Designing a minibinder against a leucine rich repeat variant

The target is a leucine rich repeat variant from Actinomycetes, possibly one domain of a larger protein.

Target sequence: MSTPADHLALASAEKDSTVLRRLAHSPYPFVWQALAANPHTPPSALLDLSAARDSSWNDNRLLRLLAEHPAADATVLRAVRDAVAEKLEEGERPFAAVLALADRPELEAETVRSLGNLAGPRLVYAACSPRD

Starting binder sequence: SEAELRRLLDRYIRKIRRLIERLREEVGDEEAARAAAEGLREKRERFATVPLASRDDVFIVGQVAFSAIPSAFPGEFPDDSTDDDTPFAALLAA

The predicted pose of the binder on its target:
Amino acid sequence: MSTPADHLALASAEKDSTVLRRLAHSPYPFVWQALAANPHTPPSALLDLSAARDSSWNDNRLLRLLAEHPAADATVLRAVRDAVAEKLEEGERPFAAVLALADRPELEAETVRSLGNLAGPRLVYAACSPRD
Amino acid sequence: SEAELRRLLDRYIRKIRRLIERLREEVGDEEAARAAAEGLREKRERFATVPLASRDDVFIVGQVAFSAIPSAFPGEFPDDSTDDDTPFAALLAA
């Protein structure tokens, strides 16, 4: 049987899109996070990861990593935005993900401002600050 | 040995359980503490049969177990929104 470190190493080093898509359905939150940090992870796998849930801690970290991912296209970023908004409405504090989304030019400025309003005063300045 | 690694993991789980009890006692949110305890139990069960070959494996599983503690609780539960990747490591050092 593979150890946790074996699963993590595979997710971190893999380059094959087909394998990466399969790994995105792994039951392990540390595999999801490794895939979200792996630059080879294709947009379809990133989209699947945007719906993965384990705990507020792991979910918020995952969403931040997806928001920062170089392969994240507008479809992925909108899914991450929706997940972050849901977390904010539930009273969670995915603030790193909010800030990461605020730096993405693929999202409309109004979409970013809407997130900042949900996040509250502590983050409104950072989320509404100079993108343009 | 794996037996030694399992004992180390059990020690980490006990530290996490003590933090959950502090959450109940200090914040007074019984439902949040109950949910965290259930999450910890579920994560322990999910990883009960996963092989452990090194302290890295123990840390990885321990971090998943630690994630049962909601980030919104004040005090010794760091806010994950600050990107601090060491809150579990800080617990272990204490």

Every structure and binding effect here is computed rather than measured, so any of them may be mistaken.

Step 1 makes three mutations in the binder, S67->A and S71->T in helix 3 and P78->K in a loop, and scores below the starting design. The hydroxyl of S67 hydrogen bonds to the target's S55 and N58, while alanine can only rest against target W57. T71 moves from that tryptophan to S55, K78 just grazes the ring, and the binder shifts. The lost hydrogen bonds are a plausible cost, though the three effects can't be separated. The starting design remains the incumbent, the best so far and the base for new mutations.

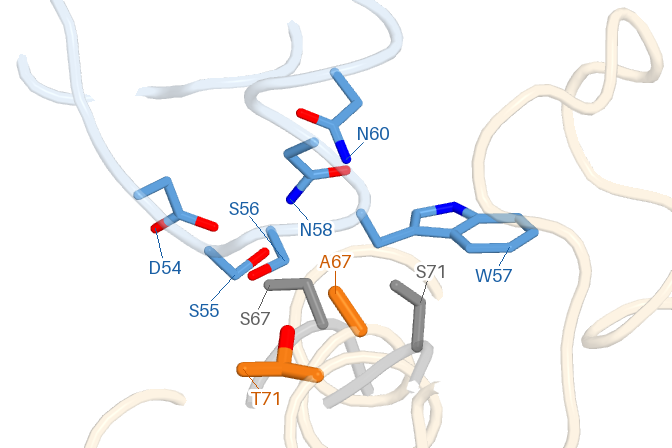
S67->A and S71->T near target S55, W57 and N58, with old side chains in gray, new ones in orange and target residues in blue. Each close-up shows one of several predicted models, with close polar atoms joined by dashes; the text follows the consensus of the predictions, so the two can differ.

Step 2 tries S67->Q along with D83->S in a loop and D84->Q in helix 4. By the model, this variant is far less likely to bind, and it cannot be placed reliably on the target. Glutamine may be too long for the serine's spot, and serine at 83 cannot replace the aspartate's salt bridge to target R64.

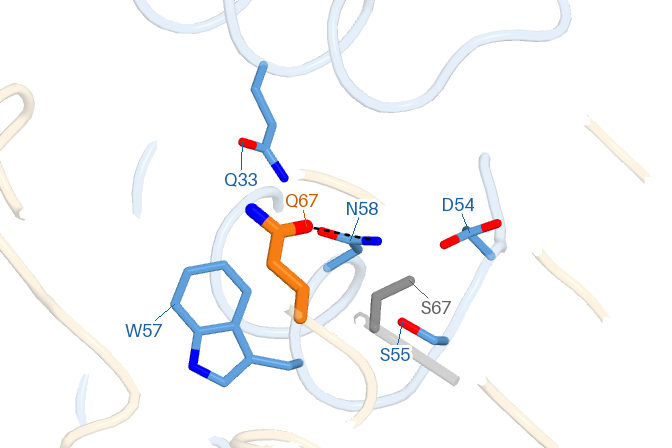
S67->Q beside target S55, W57 and N58.

With the lone loop mutation D80->G in step 3, the modelled interaction gets much weaker. No dependable binding position emerges, although D80 only brushes the target's W57 and N60. Such light contact doesn't explain the drop; perhaps glycine makes the loop too flexible.

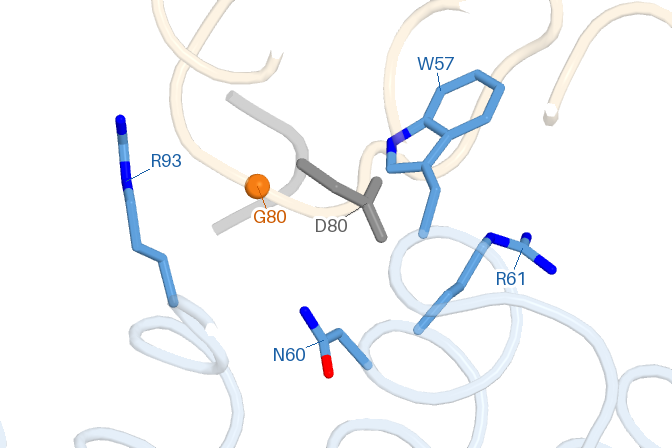
D80->G with target W57, N60, R61 and R93.

Step 4 pairs P51->E, in the loop before helix 3, with F66->Q in that helix, and scores far below the incumbent. P51 lies against the target's first residues, M1 to T3, and F66 against target W57. Both mutations swap a nonpolar ring for a flexible polar chain, and either could be why the model loses track of where the binder sits.

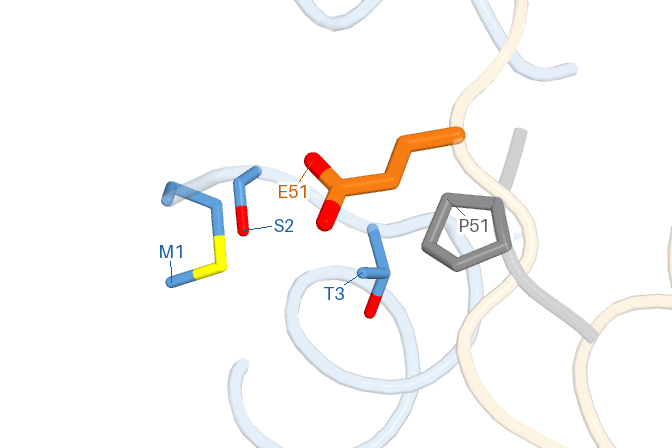
P51->E next to target M1, S2 and T3.

In step 5, R46->V in helix 2 joins S67->Q and P78->L, and predicted binding is much weaker. Valine cannot form the salt bridge that R46 makes with target D54, while P78 has no lasting contact to give up. This is another variant with glutamine at 67 and no trustworthy placement, which casts suspicion on that mutation without isolating it.

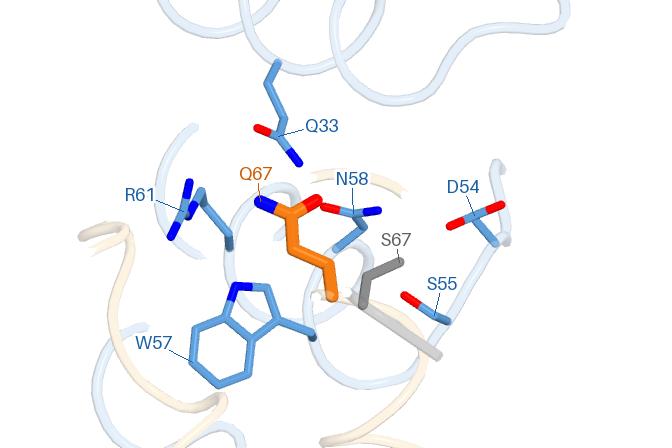
S67->Q laid onto the earlier design's pose, near target D54, S55, W57 and N58.

Step 6 combines F47->L in helix 2, F66->R and the loop mutation S81->G. It falls far below the incumbent, and its position on the target is uncertain. F47 had rested on the target's Y28 and F30, F66 on W57, and S81 very lightly on the stretch from R93 to A96. Losing the aromatic ring at 66 is a theme shared with step 4, but other mutations accompany it both times.

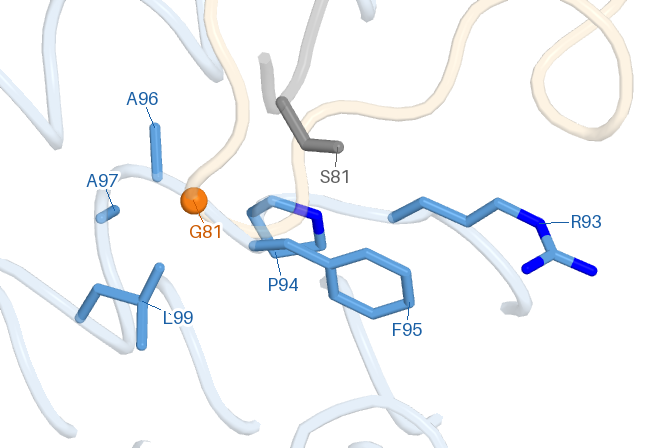
S81->G laid onto the earlier design's pose, beside target R93, P94, F95 and A96.

F77->S, alone in step 7, leaves the binder much less likely to bind, by the model. This loop phenylalanine has no steady contact with the target, yet without it no convincing complex forms. The contacts offer no explanation, though the ring may help hold the binder's own loop in shape.

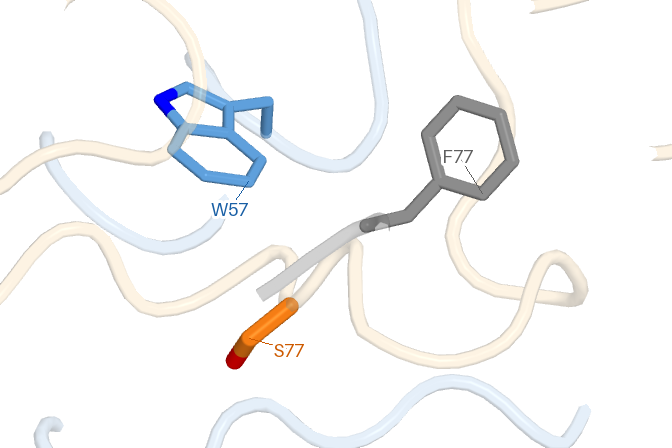
F77->S laid onto the earlier design's pose, with target W57.

Step 8 changes neighbors in helix 2, R46->M and F47->L, and scores level with the incumbent. Methionine gives up the salt bridge to target D54 and only skims P27 and P29. Leucine keeps the contact with target Y28 but not F30, and the binder's V50 now reaches Y28 too. Neither the salt bridge nor the ring at 47 seems essential, and the incumbent stays.

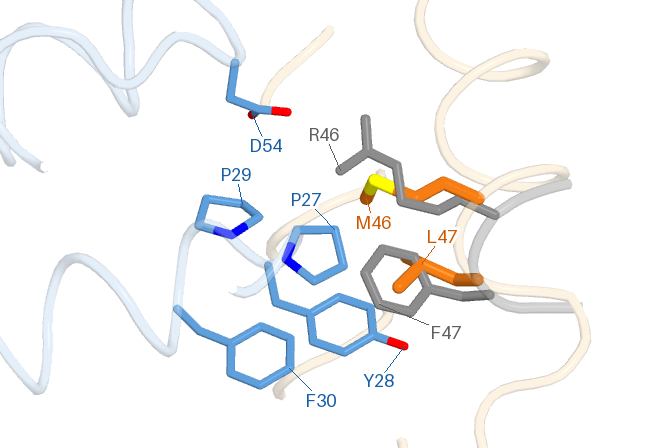
R46->M and F47->L with target P27, Y28, P29, F30 and D54.

Step 9 brings D56->E and V64->D in helix 3, plus G75->I in a loop, and the modelled interaction gets stronger. The longer E56 reaches target A5, where the aspartate had no steady contact. V64 lay against the target's P29 and F30; D64 keeps F30 and adds a hydrogen bond to N58, despite sitting near the like charge of target D54. I75 stays off the interface.

The binder also shifts, so that its D57 hydrogen bonds to target T3, its S71 to target S55, and P70 meets target W57 as P87 leaves it. The added polar contacts may outweigh the repulsion, but no one mutation can take the credit. All three carry forward in the new incumbent.

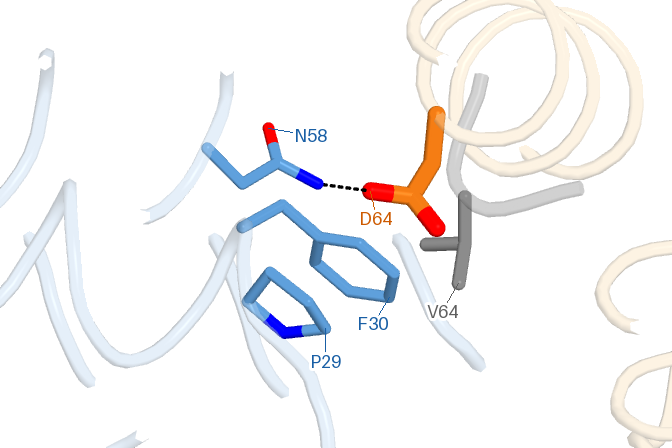
V64->D beside target P29, F30 and N58.

Step 10, S67->E with D80->N, scores below that incumbent. Glutamate still touches the target's W57 and N58, but loses serine's hydrogen bond to N58 and brings more negative charge toward target D54. N80 loses a faint contact with target R61. A preference for serine at 67 would fit this and the earlier steps, although position 80 may also contribute.

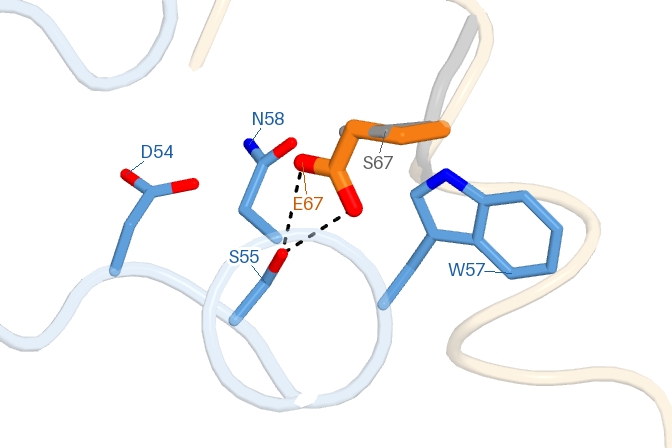
S67->E with target D54, S55, W57 and N58.

For R46->A and D64->T in step 11, the model makes binding far less likely. In the incumbent, R46 lies along target P27 and hydrogen bonds to its backbone, and alanine is too short to do either. T64 touches target P29 but gives up F30 and the bond to N58, and the binder's D57 and S71 lose hydrogen bonds as well. Removing the charge repulsion at 64 evidently isn't enough to offset these losses.

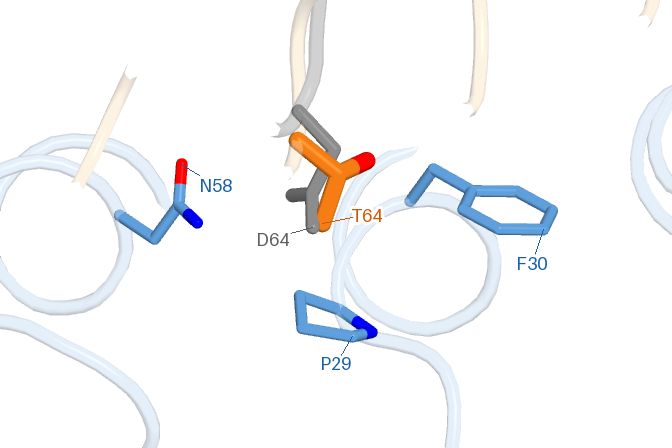
D64->T near target P29, F30 and N58.

Step 12 makes only R46->Q, and the predicted interaction is essentially unchanged. Glutamine loses the bond to the backbone of target P27 and merely brushes P27 and Y28. Arginine therefore looks dispensable, which points toward D64->T as the trouble in step 11, though alanine may be less tolerable at 46 than a longer side chain. The incumbent keeps R46.

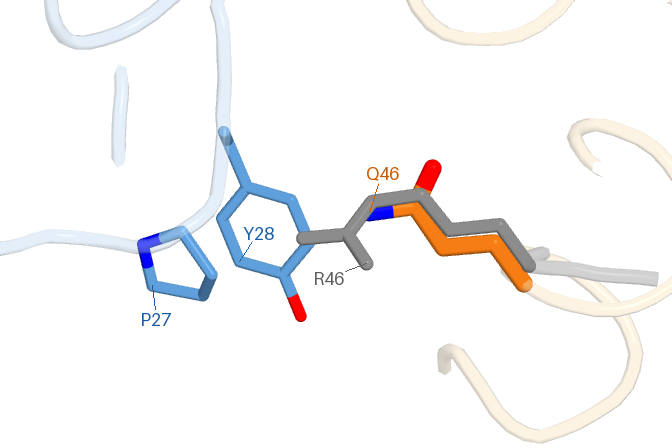
R46->Q beside target P27 and Y28.

Step 13 shortens a side chain in helix 2 with L40->V, and scores above the incumbent. Neither residue makes steady contact with the target, so the effect is presumably indirect, perhaps through how the binder's helices fit together. The binder settles differently: S67 gains a backbone hydrogen bond to target S55 and closer contact with N58, and the backbone of I69 bonds to target W57. Meanwhile I60, V61 and D64 lose touch with the target's L8, P4 and F30, respectively. V40 is carried forward.

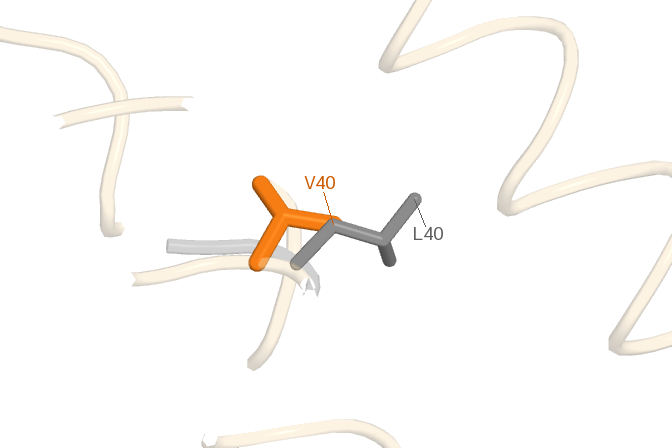
L40->V, with no target residue close enough to be drawn.

After E56->L and D57->E in step 14, the modelled interaction is much weaker, with no reliable arrangement of the two proteins. E56 had rested on target A5. The binder's D57 fits against the target's T3 and P4, hydrogen bonding to T3 and to the backbone of A5. A short carboxylate suits the exposed backbone at the start of a helix, and glutamate may overshoot it, although the leucine could also be responsible.

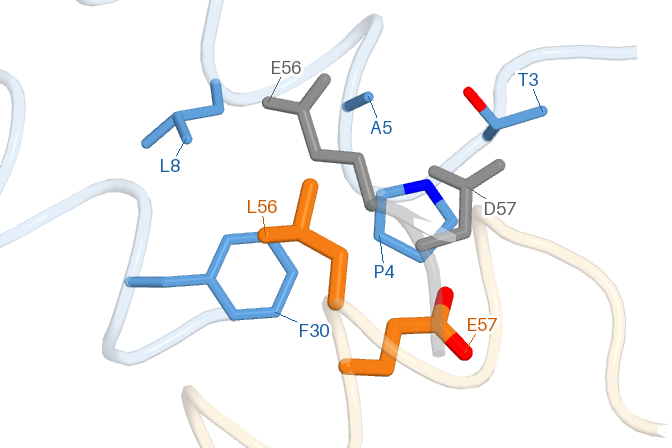
E56->L and D57->E laid onto the earlier design's pose, with target T3, P4 and A5.

Step 15 tries F47->M, S67->A and I69->E, and lands far below the incumbent. The model can't settle on a complex. Alanine removes the hydroxyl that bonds to the target's S55 and N58, and methionine replaces the ring lying on target Y28 and F30. I69 bonds to target W57 through its backbone, which glutamate could also do, so any harm from that mutation may come from its charge or from disturbing the fold.

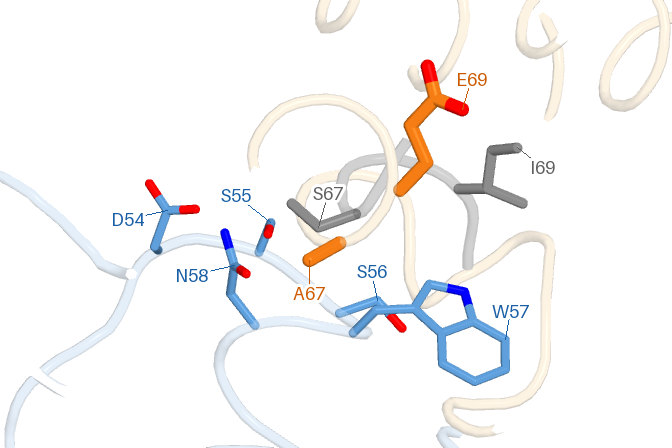
S67->A and I69->E laid onto the earlier design's pose, near target S55, W57 and N58.

Step 16 introduces I60->L in helix 3 and D84->L in helix 4, and the result is more likely to bind, by the model. L60 keeps isoleucine's contacts with the target's P4, A5 and F30 and also reaches L8, filling out a nonpolar patch. D84 had a backbone hydrogen bond to target R61 and a salt bridge to target R64; L84 trades these for contact with target W57.

As the binder shifts, V50 meets target Y28, D64 regains F30 and P70 lies against W57, while F47 leaves Y28 and F30 and S67 loses its backbone bond to S55. Better burial of nonpolar surface is a reasonable explanation, with the share of each leucine unknown. Both enter the incumbent.

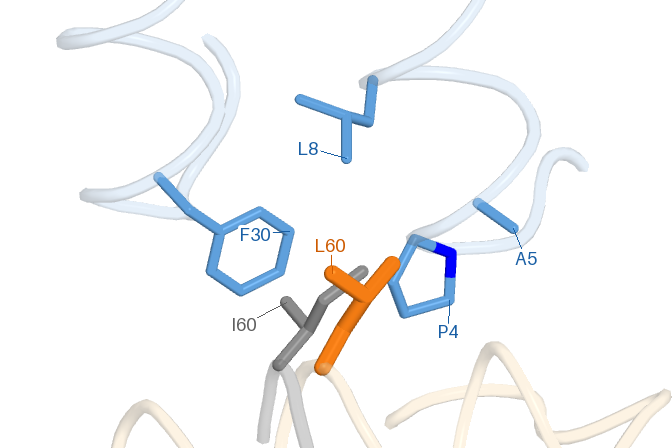
I60->L among target P4, A5, L8 and F30.

With V50->A in the loop before helix 3 and L84->V, step 17 scores below the incumbent. Alanine still touches target Y28 but no longer reaches P4. Valine keeps the contact with target W57, while the backbone of the binder's S81 loses its hydrogen bond to target R61. F47 returns to Y28, but the smaller side chains probably fill the interface less well.

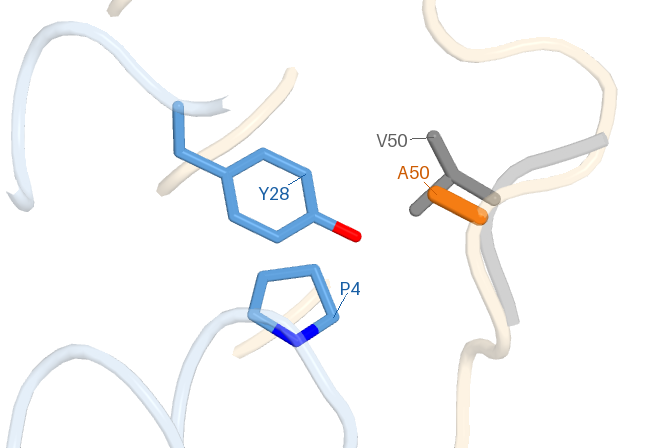
V50->A with target P4 and Y28.

The best design overall is the one from step 16. It carries L40->V, D56->E, I60->L, V64->D, G75->I and D84->L, scores far above the starting design, and has a confidently predicted interface.

Final binder sequence: SEAELRRLLDRYIRKIRRLIERLREEVGDEEAARAAAEGVREKRERFATVPLASREDVFLVGQDAFSAIPSAFPIEFPDDSTDLDTPFAALLAA

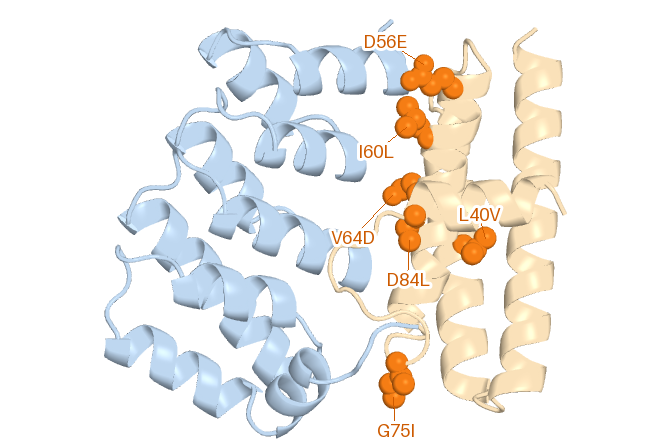
The whole final complex, with the target in pale blue, the binder in pale orange and the side chains that differ from the start as orange spheres.

The predictions favor a binder that covers two nonpolar areas of this target. The patch formed by the target's P4, A5, L8, Y28 and F30 takes aliphatic side chains, with leucine at binder position 60, valines at 50 and 61, and P51 alongside on target T3. The target's W57 is met by the binder's S67, P70 and L84.

Around these areas, the model favors mostly short polar side chains: aspartate at 57 for target T3 and the A5 backbone, aspartate at 64 for N58, and serine at 71 for S55 and the W57 backbone. Every variant that replaces S67 scores lower, though none changes it alone and its hydrogen bonds are absent from the final complex. The binder's K43 and R46 pair with target D54, but position 46 also accepts glutamine or methionine, and 47 accepts leucine alongside the latter.

The clearest things to avoid are F77->S and D80->G, each a large predicted loss on its own despite little or no contact with the target. On less direct evidence, the predictions also discourage polar replacements for F66, a longer acid at 57, and shrinking 50 and 84 together. Valine is favored over leucine at 40, a reminder that residues away from the interface can matter to the predicted fit.